The target was a HEAT repeat domain-containing protein from Chloroflexota.

Target sequence: MMTDNVNKLEYLLKQLNHVITSMRYSAARALGEYGDPAAIEPLLQTLKNDPVPAVRDAARIALLELGVDPTFAD

Starting antibody Fv, with each chain numbered sequentially: VH: QVQLQQPGAELVKPGASVKLSCKASGYDVTETLMNWVKQRPGQGLEWIGNIFPKSGKTHYNEKFKNKATLTVDTSSSTAYMQLSSLTSDDSAVYYCANSPDRSVYWGQGTLVTVSA VL: DIVMTQAAPSVPVTPGESVSISCRSSKSVVLGGIYTELYWFLQRPGQSPQLLIYRASNRHSGVPDRFSGSGSGTAFTLRISRVEAEDVGVYYCLQAATAVYTFGAGTKLELK

A model of the two together, with the target as the first chain:
Amino acid sequence: MMTDNVNKLEYLLKQLNHVITSMRYSAARALGEYGDPAAIEPLLQTLKNDPVPAVRDAARIALLELGVDPTFAD
Amino acid sequence: QVQLQQPGAELVKPGASVKLSCKASGYDVTETLMNWVKQRPGQGLEWIGNIFPKSGKTHYNEKFKNKATLTVDTSSSTAYMQLSSLTSDDSAVYYCANSPDRSVYWGQGTLVTVSA
Amino acid sequence: DIVMTQAAPSVPVTPGESVSISCRSSKSVVLGGIYTELYWFLQRPGQSPQLLIYRASNRHSGVPDRFSGSGSGTAFTLRISRVEAEDVGVYYCLQAATAVYTFGAGTKLELK
């Protein structure tokens, strides 16, 4: 039996590493909407390392939704 | 060039509310956080909060959570901060600031004076 | 909230001298194990603040190389070598490592 909050965050964090691009994109967007600061470090790793520009941009938007400004991250 | 335009001054009565504007030009306002900062005369800078215009998400300094309300009208590229239940402690310069291109831009500030 | 402490409220200086301004945080300001979210601003008399140093040690475009930032984790220093009259003002550190940003109280640089 899973609680919605714990399982949702943990699920989304796992999906940031999914082999399918659309799953990583959707996870990044959902983490920003969810609003838990535990996502900040994983989203920064996605912004830095994901091979797909659309996924990196989703991570950037999610970080801004979490109140972190990645402007100087380049 | 990036500019943040603020009115120079607002004179308001105790107990009233005021809505301060910050008009952005030279960049897409929806792509960065807009921050608001308070400075009482002769005092330091206090961060009030920010808003991400694309989502409307806000974050506040707890001290200001029941004082300030941040909004953005994206069609006019204008950020707003409403200050409620004004007292003399709210008399200060209020800045907007953002960082759209690896720099930080500040408005010139609005001097709010709360006087009977 | 992360508390930012600038222990010296003012520092008197003679032009041509070097000065250091300290800033300490109550918690680490290192984001993601990578990015030190510590910023230095100068506010000259009658002006809006301006960015000097981003991410602890990087000079913003147009800032003279006599300004340098250093430090890590929770302890940071802004160094100004060969101070000039136009360096007078109040220096603030800012942490932006969490969704709630905090400024130090400021350190005023004054000519003797």
């Amino acid at each position: 039996m899973m609680t919605d909050n714990v399982n949702k965050l943990e699920y989304l964090l796992k999906q940031l590493n999914h082999v399918i691009t659309s799953m990583r994109y959707s996870a990044a967007r959902a983490l920003g909407e969810y609003g838990d600061p535990a996502a900040i470090e994983p989203l920064l790793q996605t912004l830095k390392n994901d091979p797909v520009p659309a996924v990196r941009d989703a991570a950037r938007i999610a970080l801004l939704e979490l109140g972190v400004d990645p402007t100087f991250a380049d | 060039q990036v500019q943040l335009q603020q009115p120079g001054a607002e004179l308001v009565k105790p107990g009233a509310s005021v809505k301060l504007s910050c008009k952005a030009s030279g960049y897409d306002v929806t792509e960065t956080l807009m921050n608001w900062v308070k400075q009482r005369p002769g005092q330091g800078l206090e961060w009030i909060g920010n808003i991400f215009p694309k989502s409307g998400k806000t974050h506040y300094n707890e001290k200001f959570k029941n004082k300030a309300t941040l909004t953005v009208d994206t069609s006019s590229s204008t950020a707003y901060m409403q200050l409620s239940s004004l007292t003399s402690d709210d008399s200060a310069v209020y800045y907007c600031a953002n960082s759209p291109d690896r720099s930080v831009y500040w408005g010139q500030g609005t001097l709010v004076t709360v006087s009977a | 909230d992360i508390v930012m402490t600038q222990a010296a409220p003012s520092v008197p200086v003679t032009p041509g001298e070097s000065v250091s301004i300290s800033c300490r945080s109550s918690k680490s300001v290192v984001l993601g194990g990578i990015y030190t979210e510590l910023y230095w601003f100068l506010q000259r008399p009658g002006q809006s603040p301006q960015l000097l140093i981003y991410r602890a040690s990087n000079r913003h475009s147009g800032v003279p190389d006599r300004f340098s930032g250093s430090g890590s984790g929770t302890a940071f220093t802004l160094r100004i070598s060969r101070v000039e009259a136009e360096d007078v003002g109040v220096y603030y550190c800012l942490q932006a490592a969490t969704a709630v940003y905090t400024f130090g109280a400021g350190t005023k640089l004054e000519l003797k």

Every structure described here, and every conclusion about binding, came from computational prediction rather than measurement.

## Variant 1: heavy-chain 55 and light-chain 31

Changing heavy-chain Ser55 to Ile and light-chain Leu31 to Ser made predicted affinity much lower. In CDR-H2, Ile55 lay against the target's Glu65 as serine had. In CDR-L1, Leu31 had rested on the target's Ile40 and Leu44, which the small, polar serine hardly reached. Uncovering this hydrophobic patch was a plausible cost, although heavy-chain Lys57 also lost its hydrogen bond to the target's Glu33 backbone.

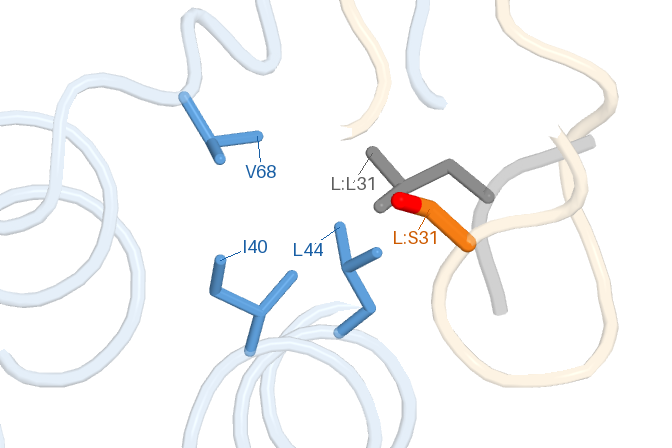
Light-chain Leu31 to Ser near target Ile40, Leu44 and Val68, with the old side chain gray, the new one orange and target residues blue. Only one of the repeated predictions is pictured each time, with dashes for its possible hydrogen bonds; only those that persist from model to model count as bonds in the text.

## Variant 2: position 54 of both chains

Predicted affinity was much lower with heavy-chain Lys54 to Ala and light-chain Tyr54 to Thr. Alanine removed a positive charge near the target's Arg60 but made no steady contact. Tyr54, a framework residue, had packed against the target's Phe72, whereas threonine met Ala73 instead. Losing the aromatic contact may have outweighed any relief from charge repulsion.

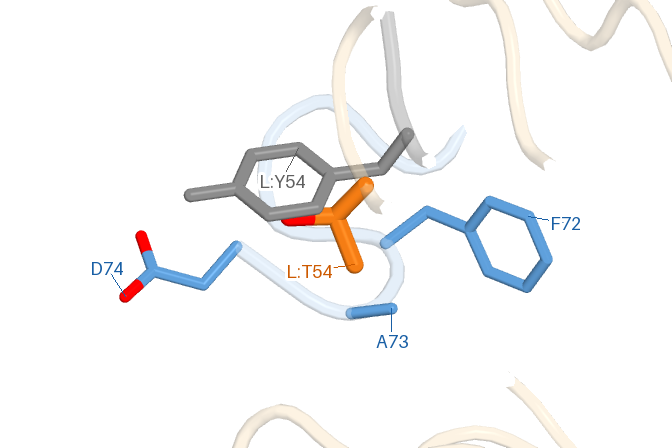
Light-chain Tyr54 to Thr beside target Phe72, Ala73 and Asp74.

## Variant 3: light-chain 32 and 33

With light-chain Gly32 to Leu and Gly33 to Phe, predicted affinity was higher, and this variant became the working design. Gly32 had only grazed the target helix bearing Glu41, Leu44 and Gln45. Leu32 packed against Leu44 and Gln45, and its backbone hydrogen-bonded to Glu41. Position 33 made no steady contact before or after. Better coverage of the helix was the likelier explanation, but replacing either glycine could also have stiffened CDR-L1.

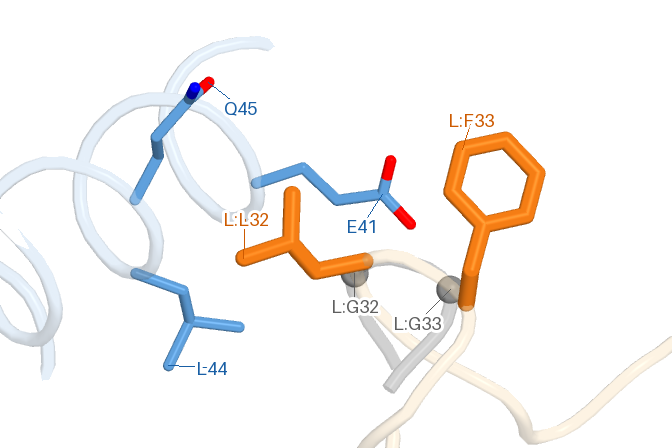
Light-chain Gly32 to Leu and Gly33 to Phe, with target Glu41, Leu44 and Gln45.

## Variant 4: light-chain 31 and 97

Light-chain Leu31 to Asp, together with light-chain Ala97 to Leu, gave much lower predicted affinity. Asp31 gave up leucine's packing on the target's Ile40, Glu41 and Leu44, and neighboring Leu32 lost its hold on Leu44 too. A carboxylate probably suited neither the hydrophobic patch nor acidic Glu41. Position 97, in CDR-L3, remained marginal to the interface.

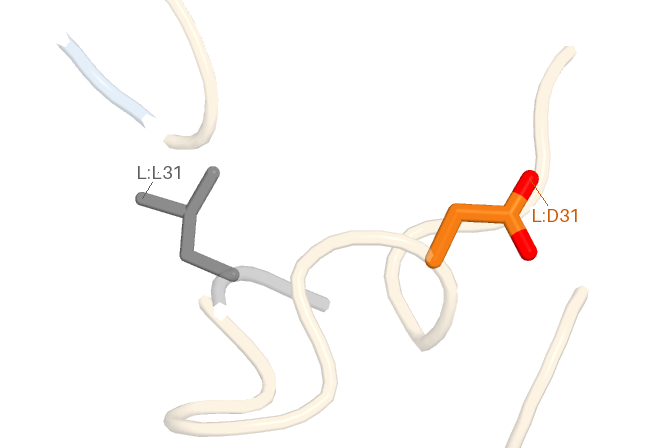
Light-chain Leu31 to Asp, with the old binder laid onto the new pose and no target residue close enough to draw.

## Variant 5: light-chain 55

Substituting light-chain Arg55 to His left predicted affinity about the same, so the working design kept arginine. Both residues, in CDR-L2, packed against the target's Phe72 and hydrogen-bonded to its backbone, though histidine no longer reached Ala73. The Phe72 contacts seemed to matter more than arginine's length or charge.

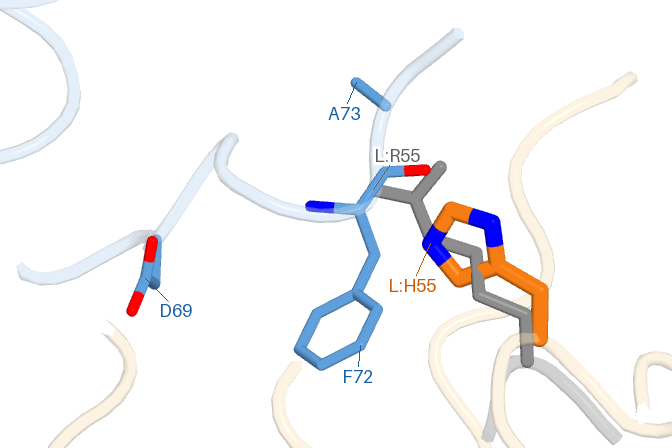
Light-chain Arg55 to His near target Asp69, Phe72 and Ala73.

## Variant 6: heavy-chain 59

The single substitution of heavy-chain His59 to Ile made predicted affinity much lower. This CDR-H2 histidine had lain against the target's Leu66 and Gly67, where a helix gives way to a loop. Isoleucine only brushed them. A flat ring apparently fitted this surface better than a branched, more hydrophobic side chain.

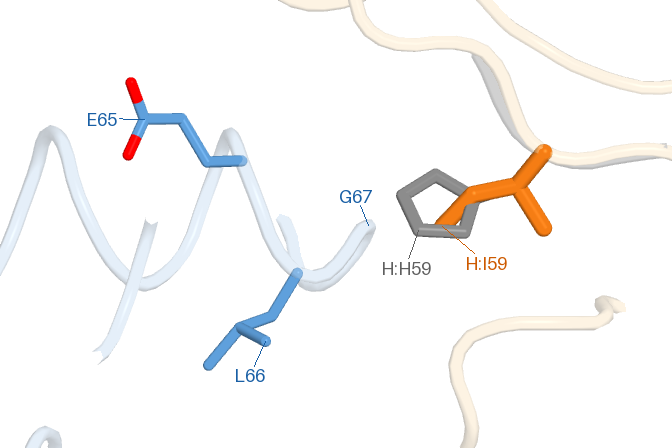
Heavy-chain His59 to Ile beside target Glu65, Leu66 and Gly67.

## Variant 7: heavy-chain 31 and 33

Heavy-chain Glu31 to Lys and Leu33 to Phe, both in CDR-H1, left predicted affinity much lower. Glu31 had formed a salt bridge with the target's Arg60, and Leu33 had nestled against its Leu64, Gly67 and Asp69. The variant could not be placed on the target with confidence, so its contacts were unknown. Repulsion from Arg60 and crowding by the larger ring were both possible causes.

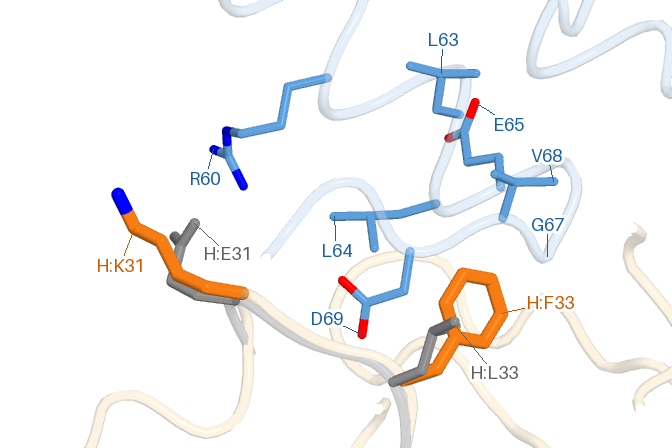
Heavy-chain Glu31 to Lys and Leu33 to Phe, laid onto the earlier design's pose near target Arg60, Leu64, Gly67 and Asp69.

## Variant 8: heavy-chain 104

Predicted affinity was essentially unchanged by heavy-chain Val104 to Ile, and valine was retained. Both side chains packed against the target's Phe72 from CDR-H3. The extra carbon appeared to be tolerated without adding anything useful.

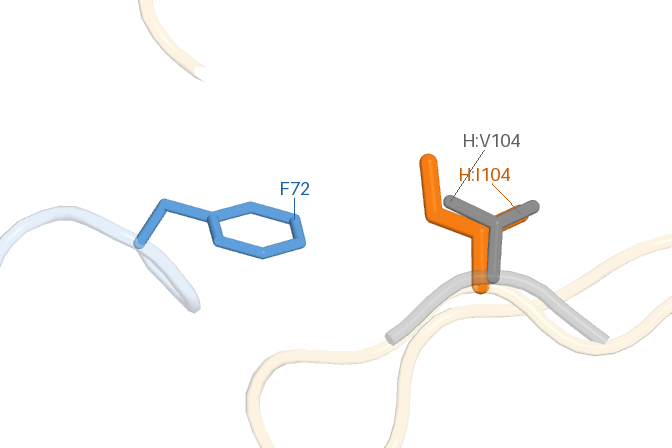
Heavy-chain Val104 to Ile next to target Phe72.

## Variant 9: light-chain 37

Light-chain Glu37 to Leu produced higher predicted affinity and joined the working design. This CDR-L1 glutamate had sat at the fringe of the target's Asp69, another acid. Leucine instead packed against the target's Phe72, as light-chain Tyr35 and heavy-chain Asp101 now did, while heavy-chain Val104 lost that contact. A nonpolar neighbor for the ring, and less negative charge near Asp69, could both have helped.

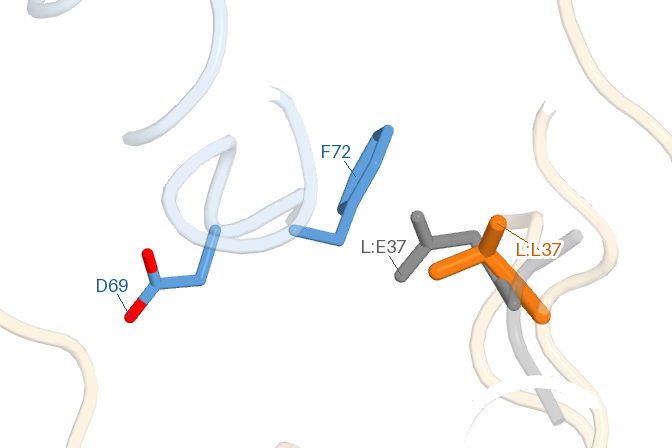
Light-chain Glu37 to Leu with target Asp69 and Phe72.

## Variant 10: light-chain 101

Predicted affinity was lower after light-chain Tyr101 to His. Histidine preserved this CDR-L3 position's hydrogen bond to the target's Gly67 backbone. However, light-chain Tyr35 and Leu37 and heavy-chain Asp101 all lost their packing on the target's Phe72. The shorter side chain may have kept its bond at the expense of the fit elsewhere.

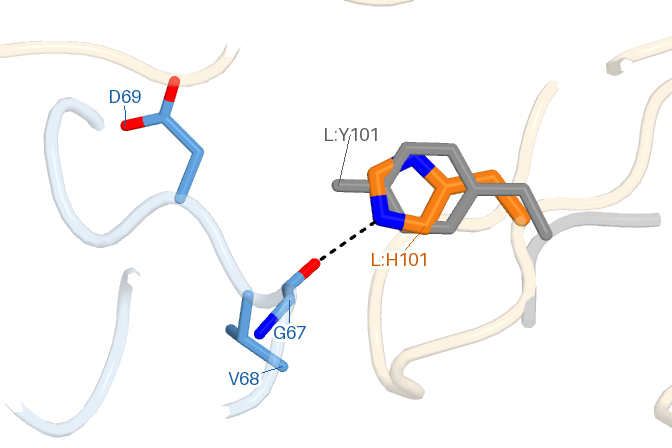
Light-chain Tyr101 to His near target Gly67, Val68 and Asp69.

## Variant 11: heavy-chain 101 and light-chain 37

Pairing heavy-chain Asp101 to Ile with light-chain Leu37 to Glu gave lower predicted affinity. Both original residues had packed against the target's Phe72, and neither replacement made steady contact. Restoring glutamate undid the substitution from variant 9 and may have been enough to explain the result, leaving the effect of this CDR-H3 isoleucine uncertain.

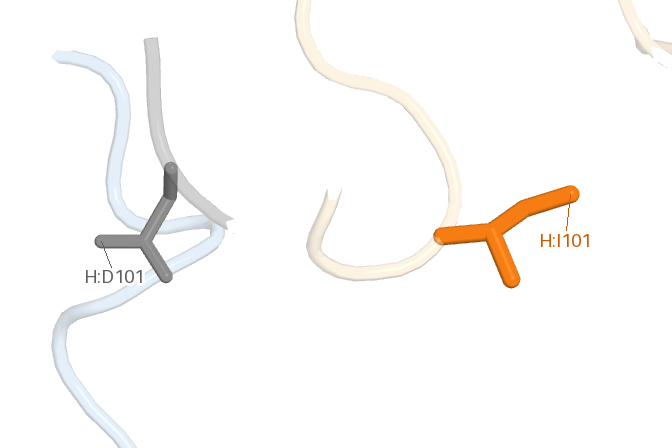
Heavy-chain Asp101 to Ile, with the old binder laid onto the new pose and no target residue within drawing range.

## Variant 12: light-chain 32 and 97

When light-chain Leu32 to Asp was combined with light-chain Ala97 to Asp, predicted affinity was much lower. Asp32 lost leucine's contacts with the target's Glu41 and Leu44, while Asp97 only skimmed the target. The pose shifted, and the salt bridge between heavy-chain Glu31 and the target's Arg60 disappeared. Added negative charge was probably a poor match for this partly acidic, partly hydrophobic surface.

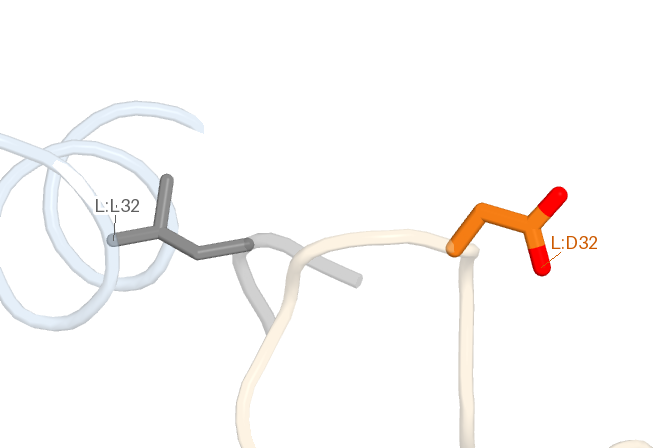
Light-chain Leu32 to Asp, with the old binder laid onto the new pose and no target residue near enough to show.

## Variant 13: light-chain 31

On its own, light-chain Leu31 to Phe resulted in lower predicted affinity. Phenylalanine kept leucine's contacts with the target's Glu41 and Leu44 and also reached Ile40, but light-chain Leu32 stopped packing against Glu41. The contacts did not clearly explain the decline. Alongside the serine and aspartate variants, it suggested that leucine's shape mattered as well as its hydrophobicity.

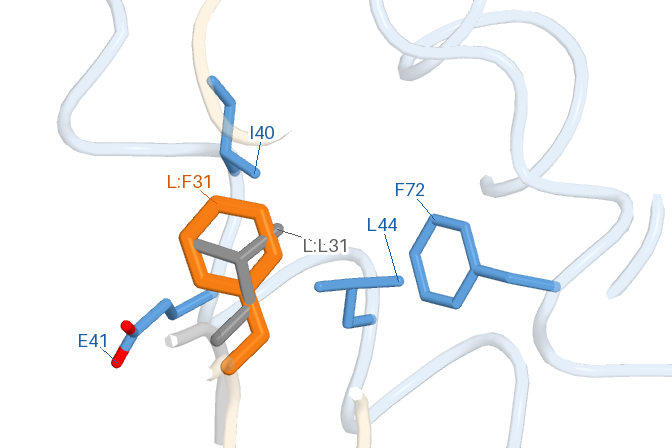
Light-chain Leu31 to Phe with target Ile40, Glu41, Leu44 and Phe72.

## Variant 14: heavy-chain 33 and light-chain 99

Much lower predicted affinity followed heavy-chain Leu33 to Val and light-chain Ala99 to Leu. Leu33 had spanned the target's Leu64, Gly67, Val68 and Asp69, but the shorter valine scarcely reached even Asp69. In CDR-L3, Leu99 lost alanine's faint contact with the same loop. Heavy-chain Glu31 also lost its salt bridge to the target's Arg60, so either substitution may have unseated the binder more broadly.

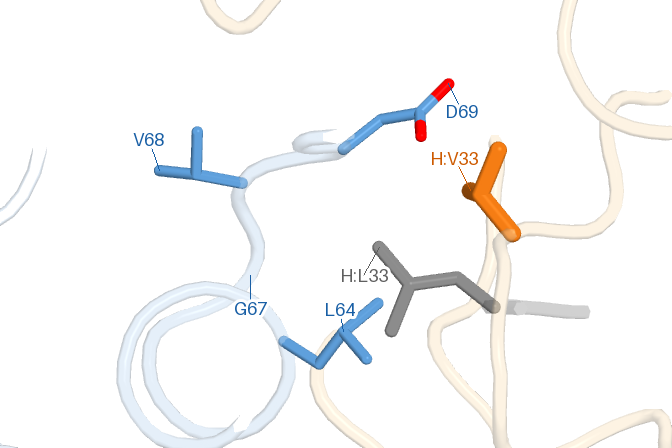
Heavy-chain Leu33 to Val beside target Leu64, Gly67, Val68 and Asp69.

## Variant 15: heavy-chain 102 and light-chain 101

Heavy-chain Arg102 to Tyr and light-chain Tyr101 to Arg gave higher predicted affinity, and both entered the working design. Arg102, in CDR-H3, had by then no steady contact, and tyrosine only grazed the target's Thr71. Arg101 kept the hydrogen bond to the target's Gly67 backbone, while light-chain Ala99 settled against Gly67 and heavy-chain Ser99 against Asp69. A long, positively charged donor may have suited this acidic loop, but neither substitution was tested alone.

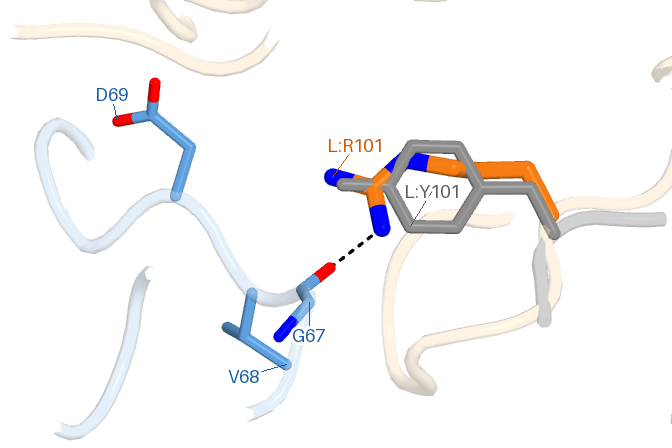
Light-chain Tyr101 to Arg near target Gly67, Val68 and Asp69.

## Variant 16: heavy-chain 55

Heavy-chain Ser55 to Lys made little difference to predicted affinity and was not carried forward. Lysine lay against the target's Glu65 as serine had, but brought its charge close to the target's Arg29. Heavy-chain Lys57 also lost its hydrogen bond to the target's Glu33. Any attraction to Glu65 may have been offset by these changes.

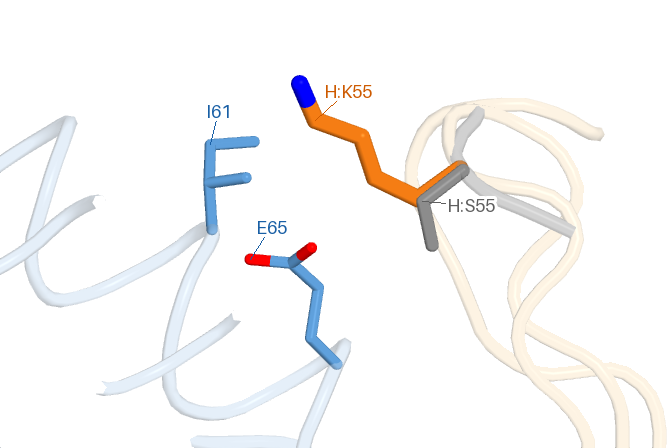
Heavy-chain Ser55 to Lys with target Ile61 and Glu65.

## Variant 17: position 101 of both chains

Predicted affinity came out lower for heavy-chain Asp101 to Ile with light-chain Arg101 to Leu. Asp101 had packed against the target's Phe72 and made a backbone hydrogen bond to Thr71, while Arg101 had bonded to the target's Gly67 backbone. Neither replacement made steady contact. A leucine side chain cannot donate a hydrogen bond, which plausibly accounted for part of the loss.

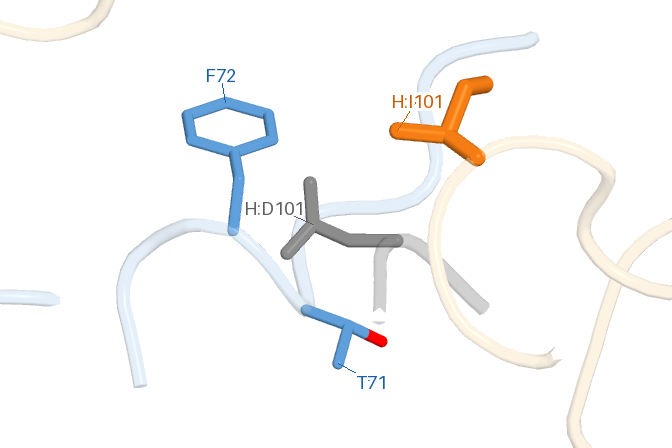
Heavy-chain Asp101 to Ile near target Thr71 and Phe72.

## Variant 18: heavy-chain 52 and light-chain 32

With heavy-chain Phe52 to Ile and light-chain Leu32 to Ala, predicted affinity was much lower. In CDR-H2, Ile52 still met the target's Leu64 and Glu65, though with a smaller side chain. Ala32 touched the target's Leu44 and made a backbone hydrogen bond to Glu41, but lost leucine's packing on Glu41 and Gln45. Thinner coverage at either site could have been responsible.

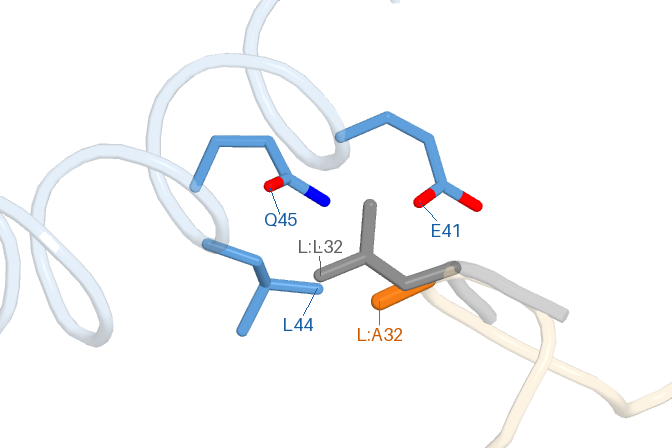
Light-chain Leu32 to Ala beside target Glu41, Leu44 and Gln45.

## The resulting design

Variant 15 was the best design overall, with a confidently modelled interface and much higher predicted affinity than the start. It carried light-chain Gly32 to Leu, Gly33 to Phe, Glu37 to Leu and Tyr101 to Arg, plus heavy-chain Arg102 to Tyr.

Final sequence: VH: QVQLQQPGAELVKPGASVKLSCKASGYDVTETLMNWVKQRPGQGLEWIGNIFPKSGKTHYNEKFKNKATLTVDTSSSTAYMQLSSLTSDDSAVYYCANSPDYSVYWGQGTLVTVSA VL: DIVMTQAAPSVPVTPGESVSISCRSSKSVVLLFIYTLLYWFLQRPGQSPQLLIYRASNRHSGVPDRFSGSGSGTAFTLRISRVEAEDVGVYYCLQAATAVRTFGAGTKLELK

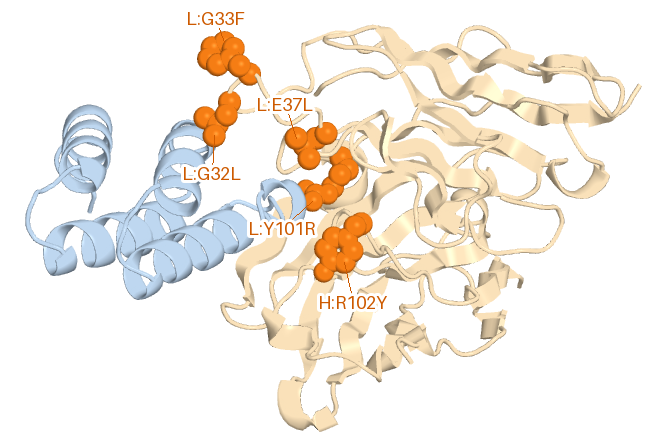
The whole final complex, with the target pale blue, the binder pale orange and side chains that differ from the start as orange spheres.

## What the target wanted from a binder

The predictions favored leucines at light-chain 31 and 32, covering the target's helix around Glu41, Leu44 and Gln45. They also favored nonpolar packing around the target's Phe72, most clearly from light-chain Leu37, with light-chain Tyr35 and heavy-chain Asp101 alongside and arginine or histidine at light-chain 55.

Along the target's stretch from Leu64 to Asp69, the preferred set was heavy-chain Leu33, Phe52 and the flat His59, with a long hydrogen-bond donor at light-chain 101 reaching the Gly67 backbone. Heavy-chain Glu31 supplied the acidic partner for the target's Arg60. Several of these preferences rested on paired substitutions and so remained inferences.

The predictions argued against acidic residues at light-chain 31, 32 and 37, against shrinking the hydrophobic side chains that covered the target, and against adding hydrophobicity where it displaced a well-fitted ring or a hydrogen bond.